# Designing a minibinder against a group II truncated hemoglobin

The target, a group II truncated hemoglobin from Alphaproteobacteria: MAGAVAQGVSPFERIGGRKRLSQVVDRFYALMDEDPAYASLRAMHADDLSPMRSSLTDFLTAWMGGPRDWFEQRPGACIMSAHARLGVTRETADQWVAAMSRALRDTVDDAPLVEAMLGALTQMSRGMARTPA

The starting binder, 82 residues long: SEEFYKKFEEYLPILEEAAKNGDVETYRRVLKELFRLVRRSDISEEEKYDKKLELMDILIRTIPPDLWEVYDEVKKEEEAEQ

Backbone model:
Amino acid sequence: MAGAVAQGVSPFERIGGRKRLSQVVDRFYALMDEDPAYASLRAMHADDLSPMRSSLTDFLTAWMGGPRDWFEQRPGACIMSAHARLGVTRETADQWVAAMSRALRDTVDDAPLVEAMLGALTQMSRGMARTPA
Amino acid sequence: SEEFYKKFEEYLPILEEAAKNGDVETYRRVLKELFRLVRRSDISEEEKYDKKLELMDILIRTIPPDLWEVYDEVKKEEEAEQ
């Protein structure tokens, strides 16, 4: 399984494996449910968030260098293109990143890793929310 | 034009092979060339947007977040050019 090629521990191992990622995701969705700052983002989601929790946890697991089930179950997945076609707005994309930032900082002690994750997630968010050329 | 698409298609497998082999220097270099190729091409702005999305989908499945600094470096160079 191709993945991390850098010397040393993978980001998946550094963050504490699937257990820690599940905690991040749980915190993320709790914030989305509870904080009015994320109301627009919450409105885009179904009443039951359980499938979303599982899928996001599996995606982060694969992306961070853990088991790659998420990608293997979705061969040819076009994450960026699919979200761009859904019309993700700058507002909801910003809310997503803001909630994830709080979730990561609340649950993960490895500040350099948190910064790397947020940098990448911010770039994804900006790419999905169509920007004028 | 057709020259852009030909070059773009030639670079993609090199990028993917570099990621598979852990060749960060080749990955960085080819990624920079791909973004430069898109920026300097005569294709439409809509097509440039689509190609940038395609490149990000490749990044997502090939490199983990701690290696996305190569992408940050490319973006900073793009911003510095304009």

Every structure and every change in binding described here is predicted, not measured.

## The site

On binder helix 3, Leu53, Met56, Asp57 and Ile60 gather around target Met80, with Asp57 hydrogen-bonding to the target backbone. Binder Tyr49 and Arg61 flank them. In the following loop, binder Pro65 rests against target Trp63, Met64 and Met117. From helix 4, binder Trp68 covers target Ala120 and Met124.

Each variant is compared with the parent, the best design so far. Substitutions are always in the binder.

## Helix 3 and its surroundings

The first variant combines Tyr49Glu and Asp66Phe. Tyr49 lies against target Arg130 and hydrogen-bonds to the backbone of target Gly127, while Asp66 touches target Pro11. The predicted consequence is weakened binding. No reliable pose emerges, so the cause is uncertain, though phenylalanine may be ill suited to a loop position that is probably exposed.

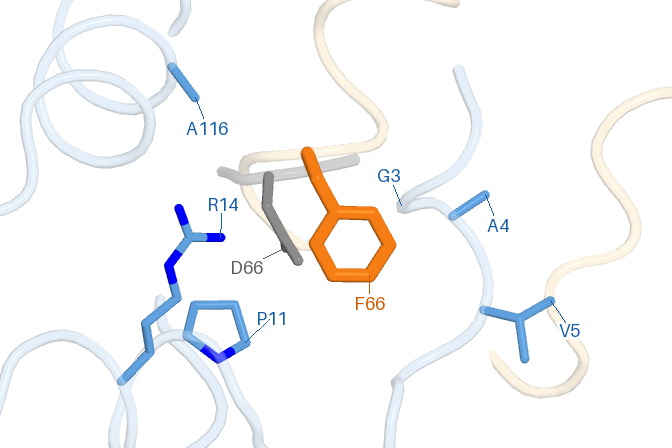
Asp66Phe near target Pro11, Arg14 and Ala116, with the old side chain gray, the new one orange and target residues blue. Throughout, dashed lines are the polar contacts of just the one model drawn; the description keeps to bonds found in a majority of the models.

Ala19Ser and Asn21Arg alter helix 1 residues that have no lasting target contact. Following these substitutions, the modelled complex shows essentially unchanged binding. Neither new residue engages the target, but the pose shifts: binder Trp68 gains target Pro11 and Met64, while binder Pro65 loses target Trp63 and Met117. Gains and losses may cancel, and the parent stays.

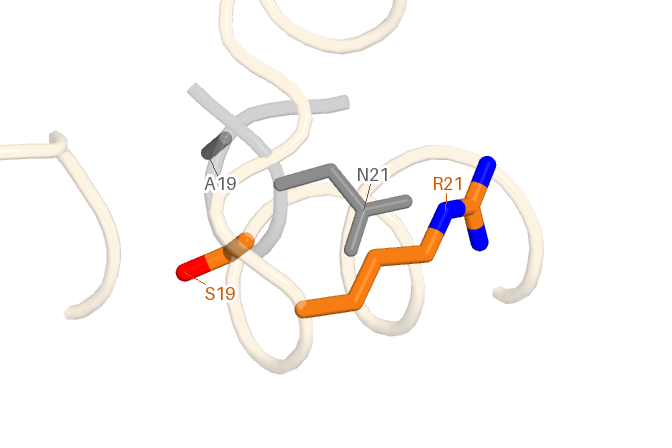
Ala19Ser and Asn21Arg, with no target residue close enough to draw.

Next come Ile63Leu and Lys76Arg. Ile63 grazes target Trp63, and Lys76 makes no stable contact. This variant is predicted to gain affinity and becomes the parent. Leu63 hydrogen-bonds through its backbone to target Trp63, and binder Lys75 now bonds to target Gln123. Removing isoleucine's β-branch may let the loop settle, although Arg76, still out of contact, could contribute indirectly.

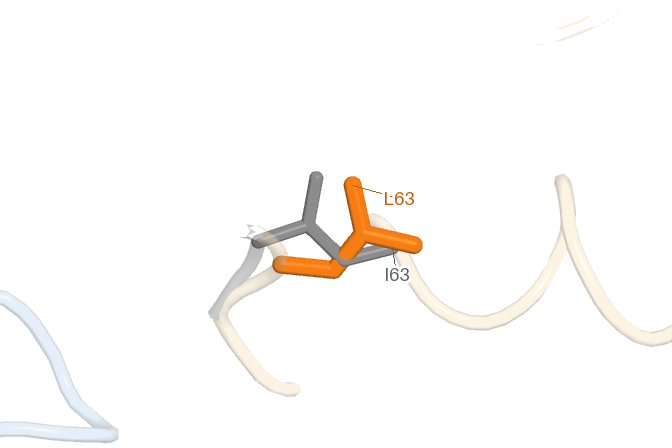
Ile63Leu, with no target residue near enough to show.

Tyr49Glu returns with Leu53Asp. The old residues lie against target Arg130 and Met80, respectively. Under this pair, the interface is expected to become neither stronger nor weaker, so the parent is kept. Glu49 forms a salt bridge with target Arg130 and Asp53 still touches target Met80, but binder Ile60 loses that methionine. Charge pairing perhaps offsets lost hydrophobic contact.

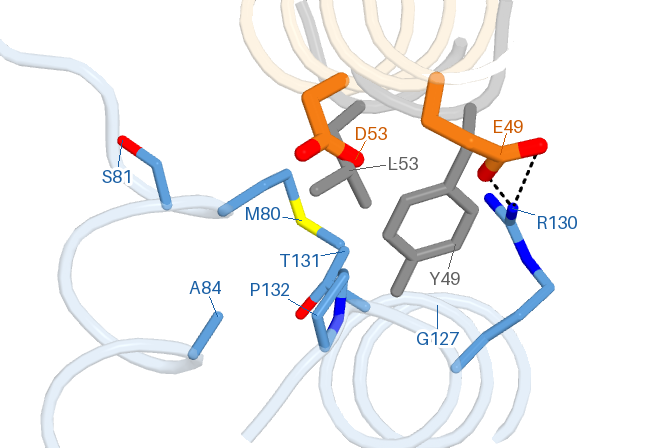
Leu53Asp and Tyr49Glu beside target Met80, Gly127 and Arg130.

Glu46Trp, Pro64Lys and Pro65Val come together. Glu46 brushes target Arg130, and Pro64 brushes target Pro11 and Trp63. Pro65 nestles among target Pro11, Trp63, Met64, Ala116 and Met117. Under these substitutions, predicted affinity moves sharply downward, and the binder cannot be placed reliably. Losing both prolines plausibly loosens the loop and spoils its hydrophobic fit, but Trp46 may share the blame.

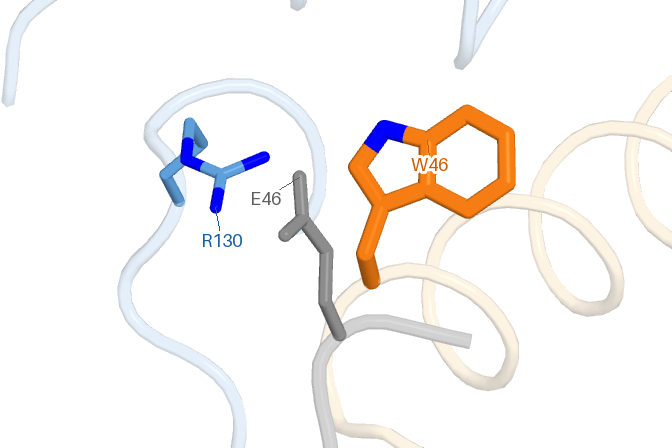
Glu46Trp near target Arg130, with the variant laid onto the parent's pose.

## Contacts with target Met80, Gln123 and Arg130

Leu53Asp is now paired with Asp72Asn. Leu53 sits against target Met80, and Asp72 only skims target Gln123. The computed consequence is strengthened binding, and both substitutions are carried forward. Asp53 keeps the Met80 contact, though binder Ile60 again loses it. Binder Asn72 and Trp68 hydrogen-bond to target Gln123, replacing binder Lys75. An amide can both donate and accept hydrogen bonds, which may suit this glutamine, but neither substitution is tested alone.

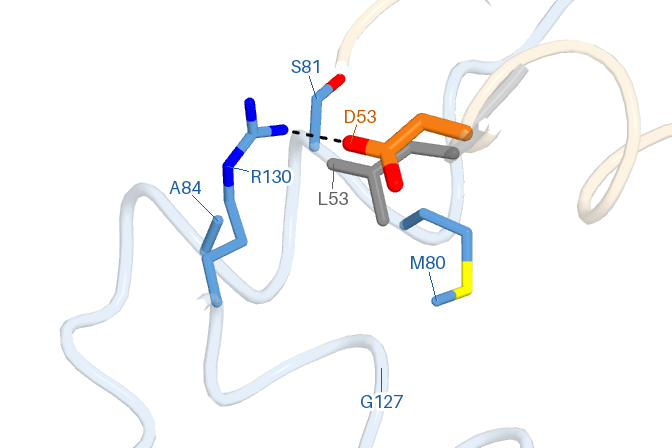
Leu53Asp with target Met80, Ser81 and Arg130.

Arg61Phe and Leu63Met change the end of helix 3 and the adjoining loop. Arg61 lies against target Phe71, bonds through its backbone to target Arg68 and hydrogen-bonds to the backbone of target Arg74. Leu63 has its backbone bond to target Trp63. Following these substitutions, the complex shows severely impaired predicted binding, with no trustworthy pose. Phenylalanine lacks arginine's flexible reach and side-chain donors, a possible cause that cannot be separated from the effect of Met63.

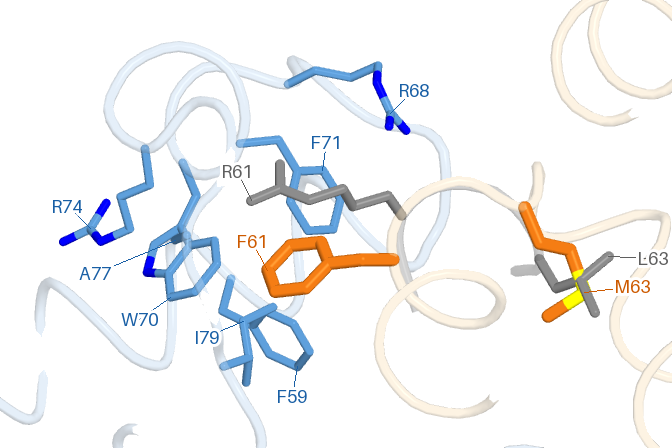
Arg61Phe and Leu63Met laid onto the parent's pose, near target Arg68, Phe71 and Arg74.

The next variant carries Val38Ile, Tyr49Gln and Val74Ala. Neither valine holds a target contact. Tyr49 here spans target Arg130, Thr131 and Pro132, hydrogen-bonding to the Thr131 backbone. The variant gains predicted affinity and takes over as parent. Gln49 retains only Arg130, and Ile38 and Ala74 stay off the interface. Elsewhere, binder Ala19 forms a backbone-to-backbone hydrogen bond with target Met1. A subtle repacking of the binder may be responsible, since the substituted residues' own contacts do not explain the gain.

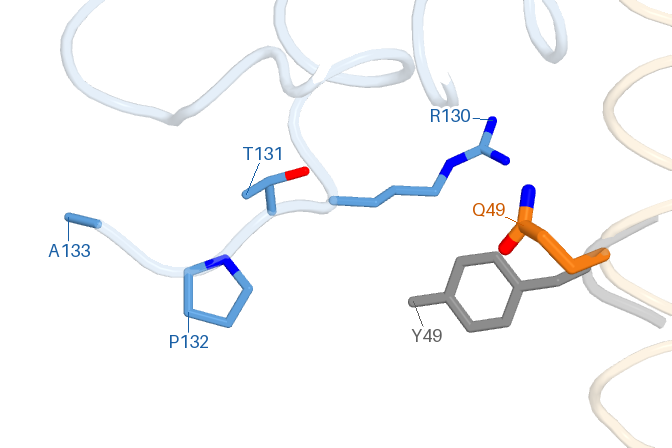
Tyr49Gln beside target Arg130, Thr131, Pro132 and Ala133.

## Around the target's N-terminus and Phe71

Ala19Leu and Val24Glu replace residues that both touch target Met1, Ala19 also through its backbone bond. Under this pair, the interface is expected to become much weaker. Neither replacement holds the target, binder Tyr27 and Leu67 also release Met1, and binder Trp68 loses its bond to target Gln123. Added bulk and charge probably disrupt a small hydrophobic cradle for the methionine.

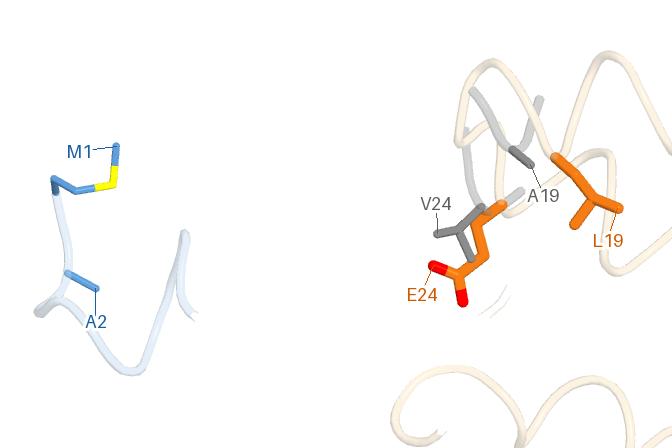
Ala19Leu and Val24Glu near target Met1 and Ala2.

Gly22Ala and Pro64Leu both fall in loops. Gly22 grazes target Met1, while Pro64 lightly touches target Met1, Gly3, Pro11, Trp63 and Met64. Under these substitutions, computed affinity moves far downward, and no dependable pose remains. Backbone shape may matter more than such faint contacts: glycine permits unusual turns, and proline restricts a loop.

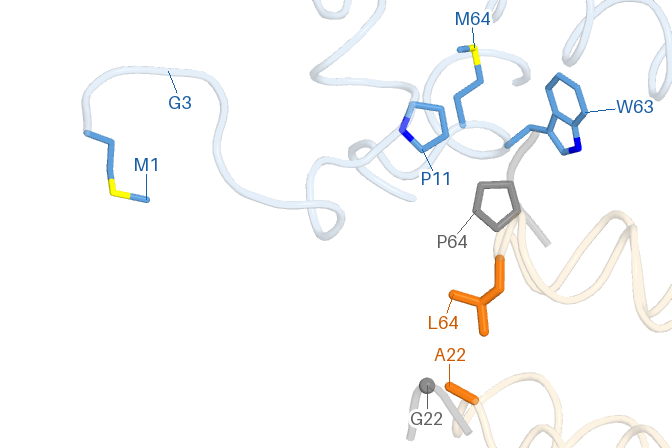
Pro64Leu and Gly22Ala with target Met1, Pro11, Trp63 and Met64.

Arg61Gln is combined with Asn72Val. Arg61 contacts target Arg68 and Phe71, and Asn72 hydrogen-bonds to target Gln123. The predicted consequence is greatly weakened binding. Gln61 keeps both contacts, but Val72 hardly reaches Gln123, and binder Ala19, Val24 and Tyr27 lose interactions with target Met1. Valine's side chain cannot hydrogen-bond, making it a likely contributor, although both variants that replace Arg61 fare poorly.

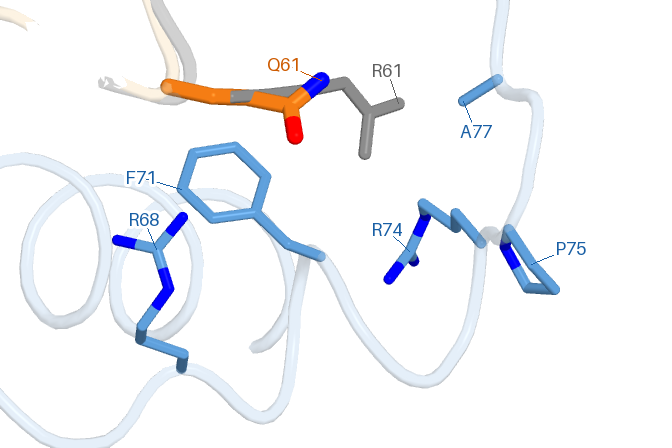
Arg61Gln beside target Arg68, Phe71 and Arg74.

## The rim and the binder's body

Phe8Leu and Ser41Gly alter residues with no persistent target contact. Following them, the modelled complex shows about the same binding, and the parent stands. Neither new residue engages the target. The bond between binder Ala19 and target Met1 disappears, suggesting that this bond by itself is dispensable.

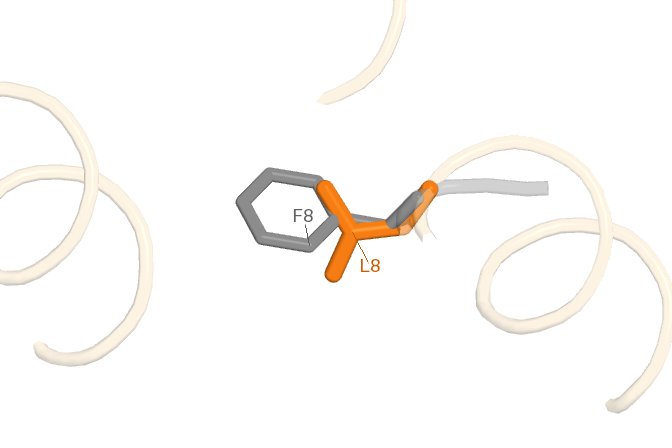
Phe8Leu, with no target residue in range.

Gln49Glu, Glu54Lys and Asp66Met follow. Gln49 rests on target Arg130, Asp66 touches target Pro11, and Glu54 has no steady partner on the target. This variant is predicted to lose much of its affinity, and its pose is unresolved. Glu49 was tolerated alongside Asp53 earlier, so suspicion falls on the charge reversal at 54 or, again, a hydrophobic residue at 66.

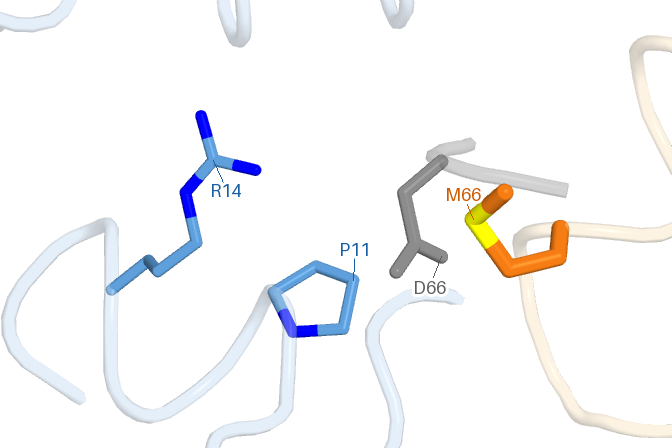
Asp66Met laid onto the parent's pose, near target Pro11 and Arg14.

Ser41Gly reappears with Glu69Tyr, and neither old residue holds the target. Under this pair, the interface is expected to be neither stronger nor weaker. The replacements also make no lasting contact, which probably explains their indifference. Neither is retained.

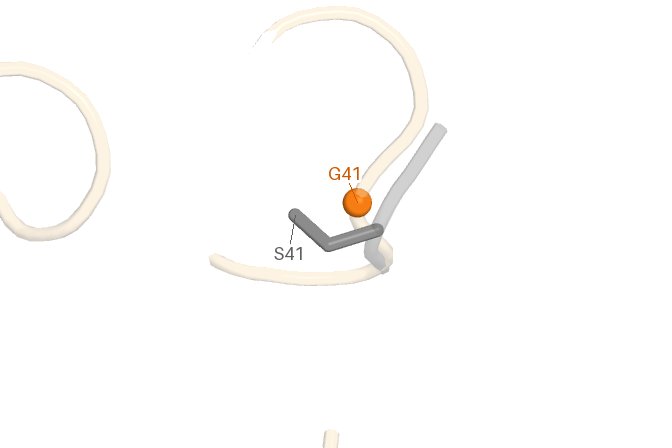
Ser41Gly, with no target residue nearby to draw.

Arg29Lys accompanies Tyr71Leu. Arg29 is off the interface, whereas Tyr71 leans on target Gln123. Under these substitutions, predicted affinity barely moves, and the parent remains. Lys29 stays out of contact and Leu71 only brushes the glutamine, so the aromatic ring appears to add little.

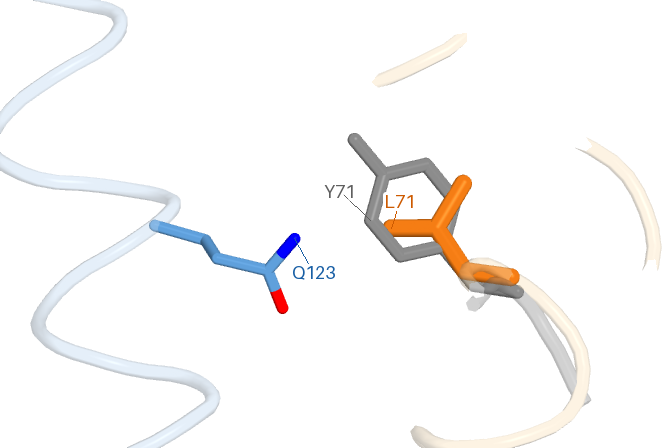
Tyr71Leu beside target Gln123.

Ala19Val, Gly22Val and Glu54Gly come as a set. Ala19 touches and bonds to target Met1, Gly22 grazes it, and Glu54 has no stable contact. The computed consequence is drastically weakened binding, without a credible pose. Valines could crowd Met1 or strain the turn, and glycine could destabilize helix 3, but these effects cannot be separated.

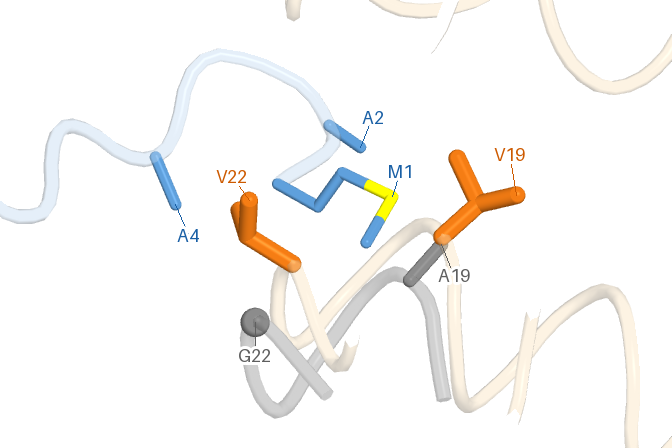
Ala19Val and Gly22Val laid onto the parent's pose, near target Met1, Ala2 and Ala4.

## The resulting interface

The best design carries Val38Ile, Tyr49Gln, Leu53Asp, Ile63Leu, Asp72Asn, Val74Ala and Lys76Arg. It is predicted to bind far better than the starting binder, with a confidently modelled interface.

Its sequence: SEEFYKKFEEYLPILEEAAKNGDVETYRRVLKELFRLIRRSDISEEEKQDKKDELMDILIRTLPPDLWEVYNEAKREEEAEQ

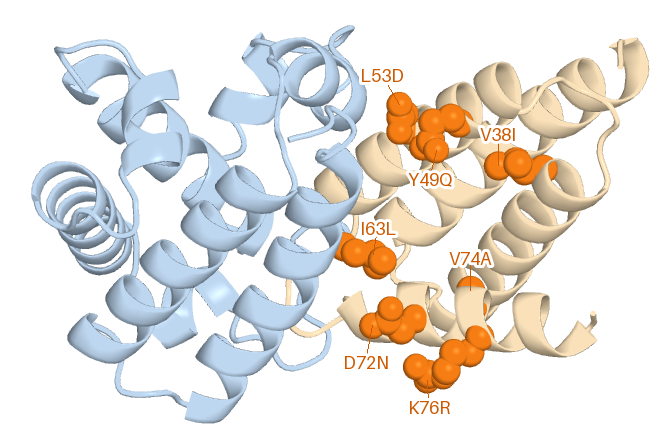
The whole final complex, with the target pale blue, the binder pale orange and side chains that differ from the start as orange spheres.

The predictions favor a hydrophobic center: binder Met56 on target Met80, binder Ile60 against target Phe59, Phe71, Ile79 and Met124, and binder Trp68 over target Ala120 and Met124. Binder Asp57 bonds to the backbone of target Ile79. These four positions are never varied, so their support is structural only.

Around that center, the models favor polar partners. Binder Gln49 and Asp53 meet target Arg130, the aspartate through a salt bridge in this design. Binder Asn72 and Trp68 hydrogen-bond to target Gln123, and binder Arg61 lies along target Phe71. The loop does best with Leu63, Pro64, Pro65 and Asp66, presenting Pro65 to the hydrophobic patch around target Trp63. Small Ala19 and nonpolar Val24, Tyr27, Leu63 and Leu67 surround target Met1, although contacts with a potentially mobile chain end deserve caution.

The predictions argue against replacing the loop prolines, Gly22 or Arg61, putting hydrophobic residues at 66 or 72, and adding bulk or charge to the Met1 cradle. Both variants that alter Glu54 also score poorly in the models. Each warning rests on combined substitutions, so it marks a risk without establishing a single cause.